The target is a polymerase nucleotidyl transferase domain-containing protein from Actinomycetes, possibly just one domain of it: MDLRNRWSILNELCRCAERFPGLELWAFGSMLRSEKPNDLDILIVYNDRADLVALRAMGFWEVTVPAVDIIAMTFDEEHHYKFIELTGALRLYPAV

The starting design is a 63-residue minibinder: MKKKLTKQQKEVLEELMEDLIKEIRDLFEIAQKIPDPKIRKIIYEEIEQLMEIYEKIKKILNQ

This is the structural model for those sequences.
């Protein structure tokens, strides 16, 4: 699975996320089923909201083609909703 | 597995799932901007309902 190599913006997003070791990034949605998705759906799971805010401010994530569409939730929220399991999301960061 | 969905029906359900994800994303964005925990709780309850619908549709598609 090499989603970061397929879209360089995702590699850049993951590289920026390395500054915040408590974050996780997950890919989901139509990009997992298609080579031509309308958007790149990314889940950010965080504990510290400051890390989320900082990562979102570091880049031009939502103005690329395809645009990165971000859903963000805390680890407690993800545990409650089981979003990763239900969407079949694949982890981008940290690397498996 | 016995098929009970046409190709057209599957496409409609997949479109609905994409629409649900879009709505869920919007609700999370709204909740993060609202300081009042009682209002945030209402939004989280709506998210839960949408996730339950998403799960049901996914199960239908995986039959």
């Amino acid at each position: 699975m090499d989603l970061r190599n397929r879209w360089s913006i995702l590699n850049e997003l993951c590289r920026c996320a390395e500054r915040f070791p408590g974050l996780e990034l997950w890919a989901f949605g139509s990009m997992l089923r298609s080579e031509k998705p309308n958007d790149l759906d990314i889940l950010i799971v965080y504990n510290d909201r400051a890390d989320l805010v900082a990562l979102r401010a570091m880049g031009f994530w939502e103005v690329t083609v395809p645009a990165v569409d971000i859903i963000a939730m805390t680890f407690d929220e993800e545990h409650h909703y089981k979003f990763i399991e239900l969407t079949g999301a694949l982890r981008l960061y940290p690397a498996v | 597995m016995k098929k009970k969905l046409t190709k057209q029906q599957k496409e409609v359900l997949e479109e609905l799932m994409e629409d649900l994800i879009k709505e869920i994303r919007d609700l999370f964005e709204i909740a993060q901007k609202i300081p009042d925990p009682k209002i945030r709780k209402i939004i989280y309850e709506e998210i839960e309902q949408l996730m339950e619908i998403y799960e049901k549709i996914k199960k239908i598609l995986n039959q």

The binder's two helices cover a site where target strands carrying Asp69, Ile70, Ile71 and Met73 meet helical residues Tyr81, Phe83 and Leu86. The target's Arg49, Arg56, Glu77 and His80 offer further polar partners. All structures and outcomes here come from computation, and none is measured. Each variant is made from, and compared with, the best design so far, called the incumbent. Edits are always to the binder.

Met51 rests against the target's Tyr81, Phe83 and Leu86. Does Met51 to Trp reduce binding to the target?

Result: Yes, predicted binding falls sharply, and no reliable pose emerges. The indole is probably too bulky for this hydrophobic patch.

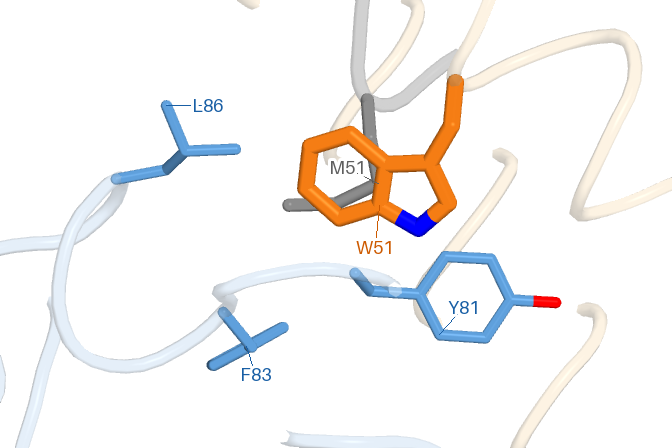
Met51 to Trp beside target Tyr81, Phe83 and Leu86, with the old side chain gray, the new one orange and target residues blue. The close-ups each come from a single predicted structure, whose polar contacts are dashed; the description keeps to bonds found in a majority of the models.

Ile47 lies against target Tyr81. Does Ile47 to Tyr confer improved recognition of the target?

Result: No, predicted recognition worsens, and the binder's placement becomes uncertain. A compact, branched side chain may fit against the target's ring better than a second ring does.

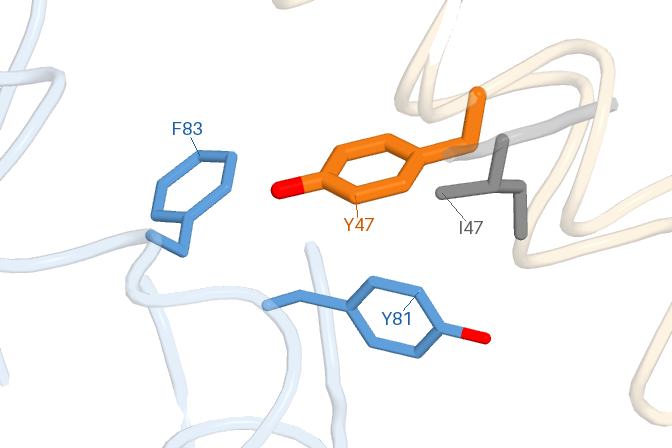
Ile47 to Tyr, with target Tyr81 and Phe83.

Binder residues Ala31, Pro37 and Ile57 make no lasting contact with the target. Do Ala31 to Val, Pro37 to Gly and Ile57 to Val improve binding?

Result: Yes, greatly, in the prediction, and this variant becomes the incumbent. The new residues also stay off the target. Elsewhere, binder Phe28 gains contact with target Glu77 and binder Gln32 hydrogen-bonds to target Tyr46, while binder Glu18 loses its salt bridge to target Arg33 and binder Glu48 its packing against target His80. Edits to the helices and their connecting loop may adjust how the binder sits, but none can be credited alone.

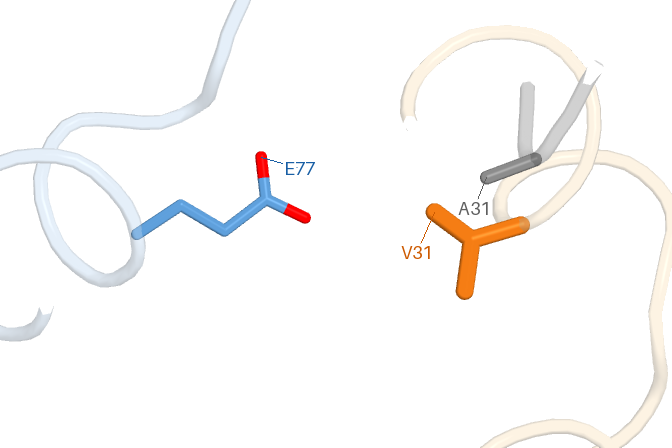
Ala31 to Val, with target Glu77.

In the binder, Lys22 has no steady partner, Arg25 pairs with target Asp69 and lies along Ile70 and Ile71, Gln32 bonds to target Tyr46, and Tyr54 covers target Leu86 and Thr87. Is the variant with Lys22 to Phe, Arg25 to Gly, Gln32 to Ser and Tyr54 to Ile a gain or a loss for binding?

Result: Seemingly neither; the prediction is a wash, and the incumbent stays. Gly25 only grazes the target, but Phe22 reaches the target's Phe28, Asp41, Asp69 and Ile71. Ser32 bonds to target Arg49, Ile54 keeps target Leu86, and binder Glu29 loses its salt bridge. The new ring may make up for the missing arginine by covering the same strand.

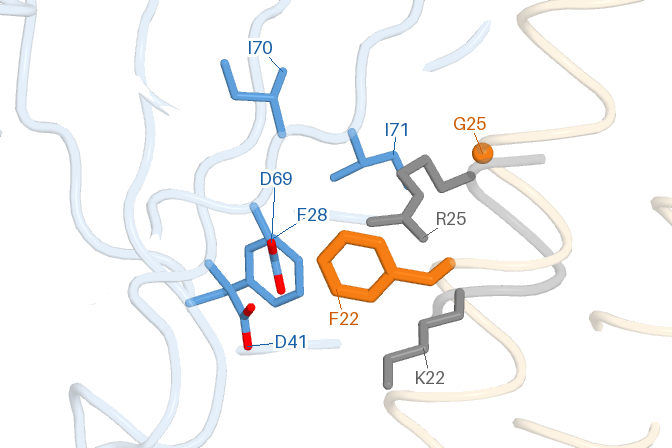
Lys22 to Phe and Arg25 to Gly, with target Phe28, Asp41, Asp69, Ile70 and Ile71.

Does Arg25 to Phe alone, replacing the partner of target Asp69, Ile70 and Ile71, reduce binding?

Result: Yes, modelled binding drops steeply, with no dependable pose. A rigid ring cannot pair with aspartate and may fit poorly where a flexible chain lies along the strand.

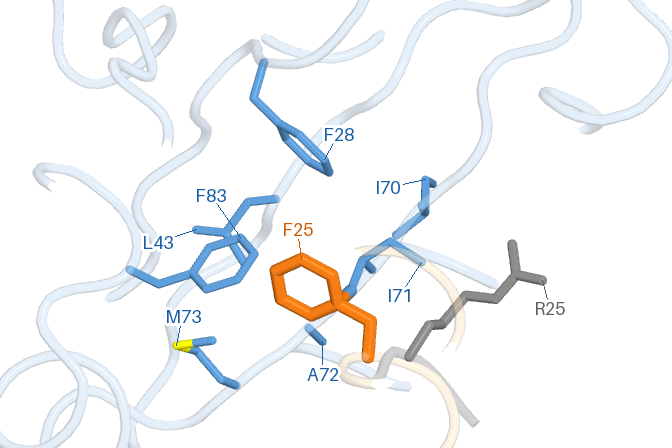
Arg25 to Phe, with target residues including Phe28, Ile70, Ile71 and Met73.

Binder Tyr44 packs against and hydrogen-bonds with target Glu77 and Tyr81, while Ile24 only brushes target Ile71, and Glu48 target His80 and Tyr81. Do Ile24 to Met, Tyr44 to Ile and Glu48 to Tyr confer improved recognition?

Result: No, predicted recognition is far worse, and the binder cannot be placed with confidence. Losing the ring and hydroxyl of Tyr44 is a plausible cause, though that edit is not isolated.

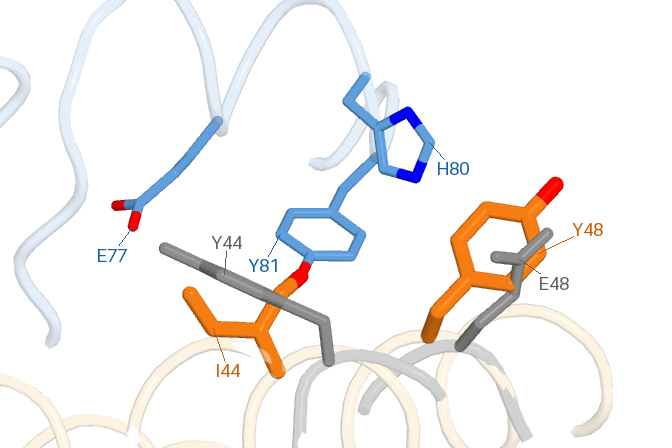
Tyr44 to Ile and Glu48 to Tyr, with target Glu77, His80 and Tyr81.

Binder Tyr54, Glu55 and Lys58 gather around target Leu86, and Arg25 holds the target's Asp69 strand. Do Arg25 to Ile, Tyr54 to Asn, Glu55 to Ile and Lys58 to Arg improve binding?

Result: No, they make predicted binding much worse. The pose shifts, bringing Ile25 onto target Phe83 and Thr87. Asn54 hardly reaches target Leu86, and Ile55 and Arg58 have no stable contact. Weakening two anchors at once probably lets the binder slide.

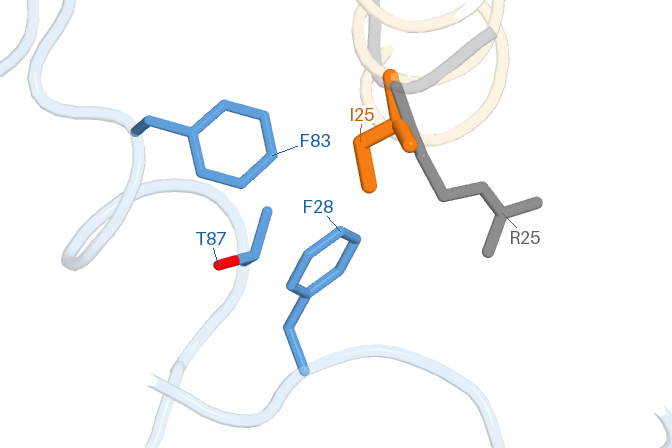
Arg25 to Ile, with the old binder laid onto the new pose beside target Phe28, Phe83 and Thr87.

Gln32, late in the binder's first helix, hydrogen-bonds to target Tyr46. Would you call the Gln32 to Leu variant a gain or a loss?

Result: Seemingly a gain in predicted binding, and it becomes the incumbent. Leu32 packs against target Leu52 and makes a backbone hydrogen bond with target Arg49. Nonpolar contact appears to be worth more here than the glutamine's bond.

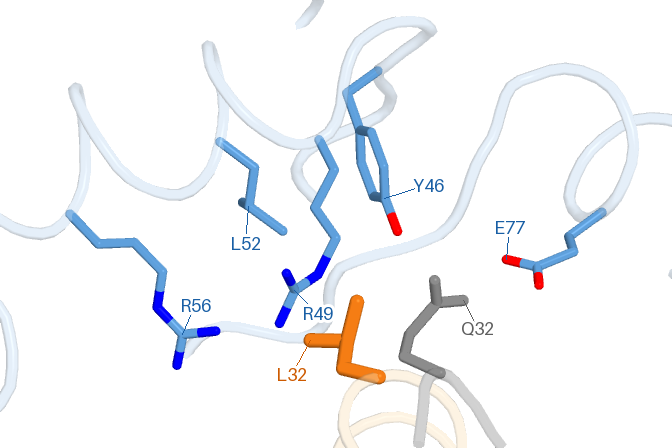
Gln32 to Leu, with target Tyr46, Arg49, Leu52, Arg56 and Glu77.

In this incumbent, Arg25 lies along target Ile70 and Ile71, Leu32 meets target Arg49 and Leu52, Glu48 bonds to target His80, and Ile43 has no steady partner. Do Arg25 to Lys, Leu32 to Gln, Ile43 to Ala and Glu48 to Asp reduce binding?

Result: Yes, computed binding falls a long way. Lys25 keeps the strand contacts and pairs with target Asp69, Asp48 keeps its bond, and Gln32 bonds to target Tyr46 and the Ala72 backbone. However, binder Tyr44 loses packing against target Tyr81, as does binder Met51 against target Leu86. Giving up Leu32 likely contributes, but may not explain the whole drop.

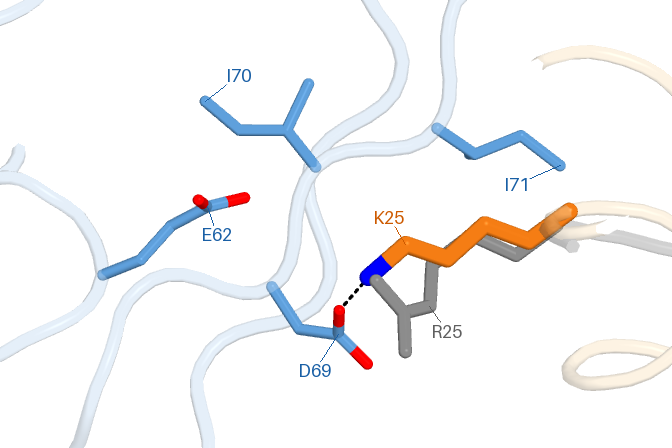
Arg25 to Lys, with target Glu62, Asp69, Ile70 and Ile71.

Ile42, in the binder's second helix, sits off the interface. Does Ile42 to Glu confer improved recognition?

Result: No; predicted recognition is essentially unaffected, and the edit is not kept. Glu42 finds no target partner either, which probably explains the tolerance.

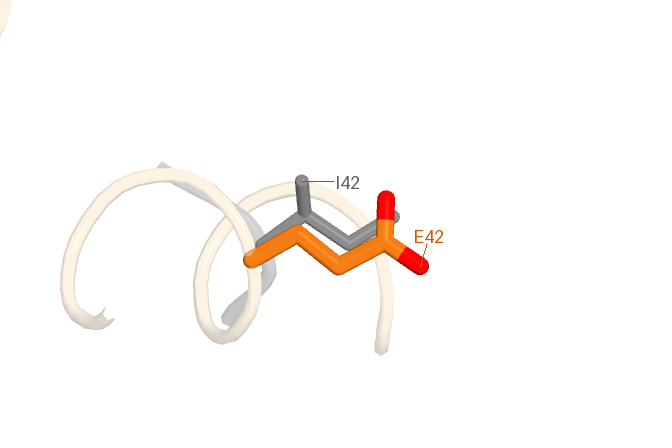
Ile42 to Glu, with no target residue near enough to draw.

Does Ile47 to Met, at the contact with target Tyr81, improve binding?

Result: No, it makes predicted binding far worse and leaves the pose unresolved. Since flexible methionine and aromatic tyrosine both lose, this position seems to need isoleucine's shape as well as its hydrophobicity.

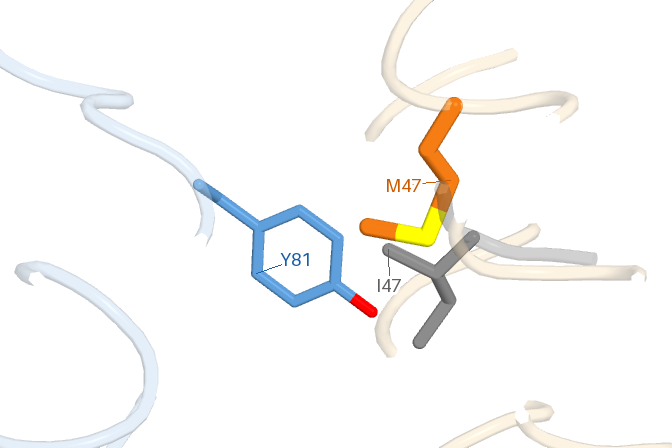
Ile47 to Met, with target Tyr81.

Glu29 forms a salt bridge with target Arg56. In your view, is the Glu29 to His variant a gain or a loss?

Result: Seemingly a large loss in predicted binding, with no trustworthy pose. Histidine is mostly uncharged and presumably cannot replace the carboxylate opposite arginine.

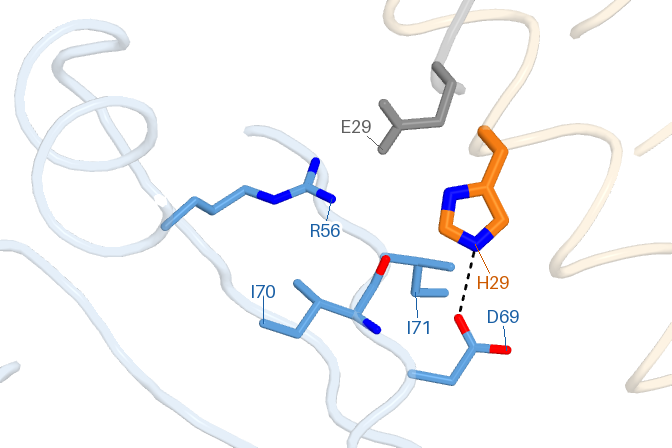
Glu29 to His, with target Arg56, Asp69, Ile70 and Ile71.

Met51 sits on target Tyr81, Phe83 and Leu86; binder Glu55 touches that leucine, and binder Lys58 bonds to its backbone. Do Met51 to Tyr, Glu55 to Met and Lys58 to Met reduce binding?

Result: Yes, severely in the prediction, and no convincing complex forms. Crowding by a ring at position 51 would match the tryptophan result, although losing the lysine's bond could also matter.

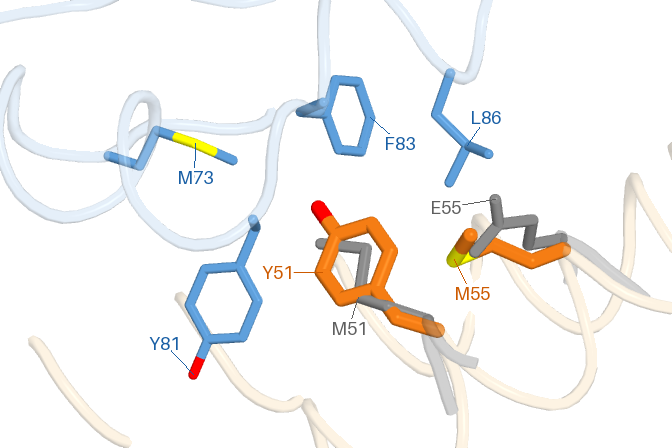
Met51 to Tyr and Glu55 to Met, with target Met73, Tyr81, Phe83 and Leu86.

Binder Glu14 and Leu16 lack steady target contacts, while Met51 and Glu55 share the patch around target Leu86. Do Glu14 to Arg, Leu16 to Ile, Met51 to Leu and Glu55 to Asp confer improved recognition?

Result: Yes, predicted recognition improves, making this the incumbent. Leu51 and Asp55 keep their predecessors' partners, Ile16 stays clear, and Arg14 lies near the like-charged target Arg33. These contacts do not explain the gain. Leucine may fill the patch with less flexibility to lose, but its effect is not isolated.

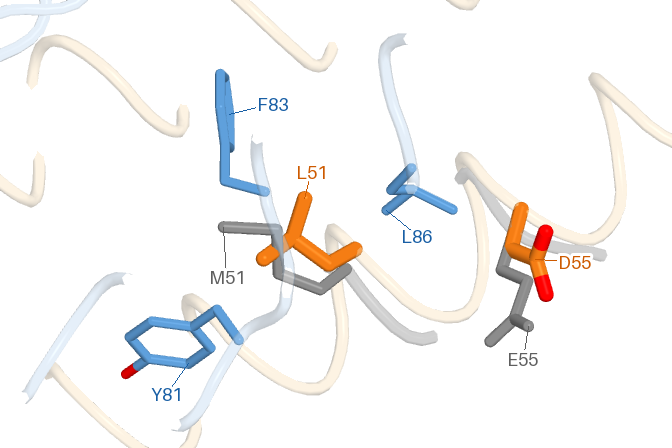
Met51 to Leu and Glu55 to Asp, with target Tyr81, Phe83 and Leu86.

The binder's Leu27 and Lys33, in the first helix, and Pro35, in the loop, have no regular target partners. Do Leu27 to Asn, Lys33 to Glu and Pro35 to Ser improve binding?

Result: No, they are predicted to be roughly neutral, and the incumbent stands. Of the three, only Glu33 reaches the target, skimming Arg49, perhaps too lightly for the opposite charges to help. Binder Phe28 loses contact with target Ile71.

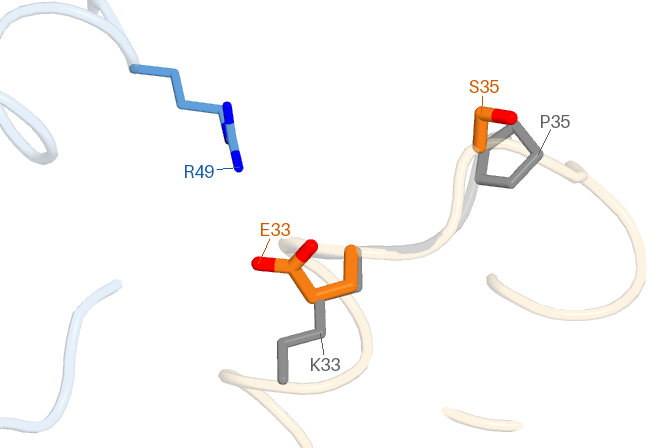
Lys33 to Glu and Pro35 to Ser, with target Arg49.

Binder Asp19, Pro35 and Lys56 lie outside the interface. Is the variant with Asp19 to Leu, Pro35 to Ser and Lys56 to Ala a gain or a loss?

Result: Seemingly neither; modelled binding is about the same, probably because the replacements also leave the target alone. The incumbent stays.

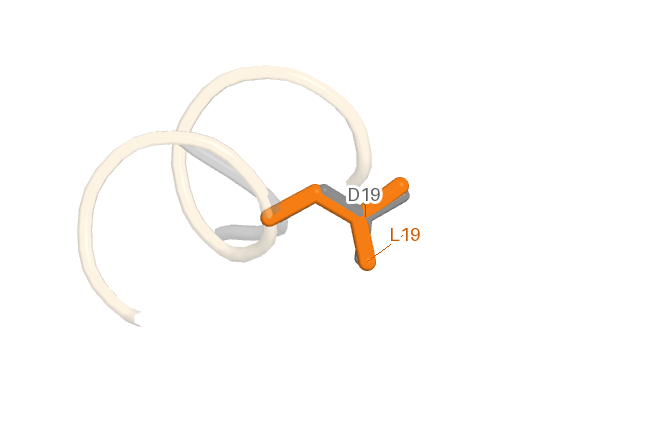
Asp19 to Leu, with no target residue near enough to draw.

The best design carries Glu14 to Arg, Leu16 to Ile, Ala31 to Val, Gln32 to Leu, Pro37 to Gly, Met51 to Leu, Glu55 to Asp and Ile57 to Val. It has a confidently modelled interface and is predicted to bind far better than the start: MKKKLTKQQKEVLREIMEDLIKEIRDLFEIVLKIPDGKIRKIIYEEIEQLLEIYDKVKKILNQ

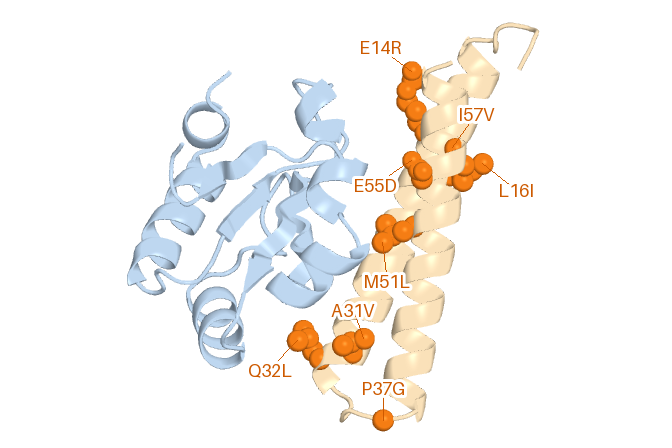
The whole final complex, with the target pale blue, the binder pale orange and side chains that differ from the start as orange spheres.

The predictions favor a binder that covers the target's Tyr81, Phe83 and Leu86 with aliphatic side chains: isoleucine at 47, and leucine or methionine at 51. Binder Ile21, Phe28, Tyr44 and Tyr54 extend this packing and Lys58 bonds to the target backbone, though none of these is tested alone. On the first helix, the predictions favor leucine at 32 against target Leu52, glutamate at 29 opposite target Arg56, and arginine at 25 along the target's Asp69 strand, where phenylalanine at 22 may offer alternative cover. Val31, Gly37 and Val57 help as a set without steadily touching the target, while several other edits outside the interface change little. The predictions disfavor aromatic rings at 25, 47 and 51, methionine at 47, histidine at 29, and giving up the contacts with the strand and with target Leu86 together.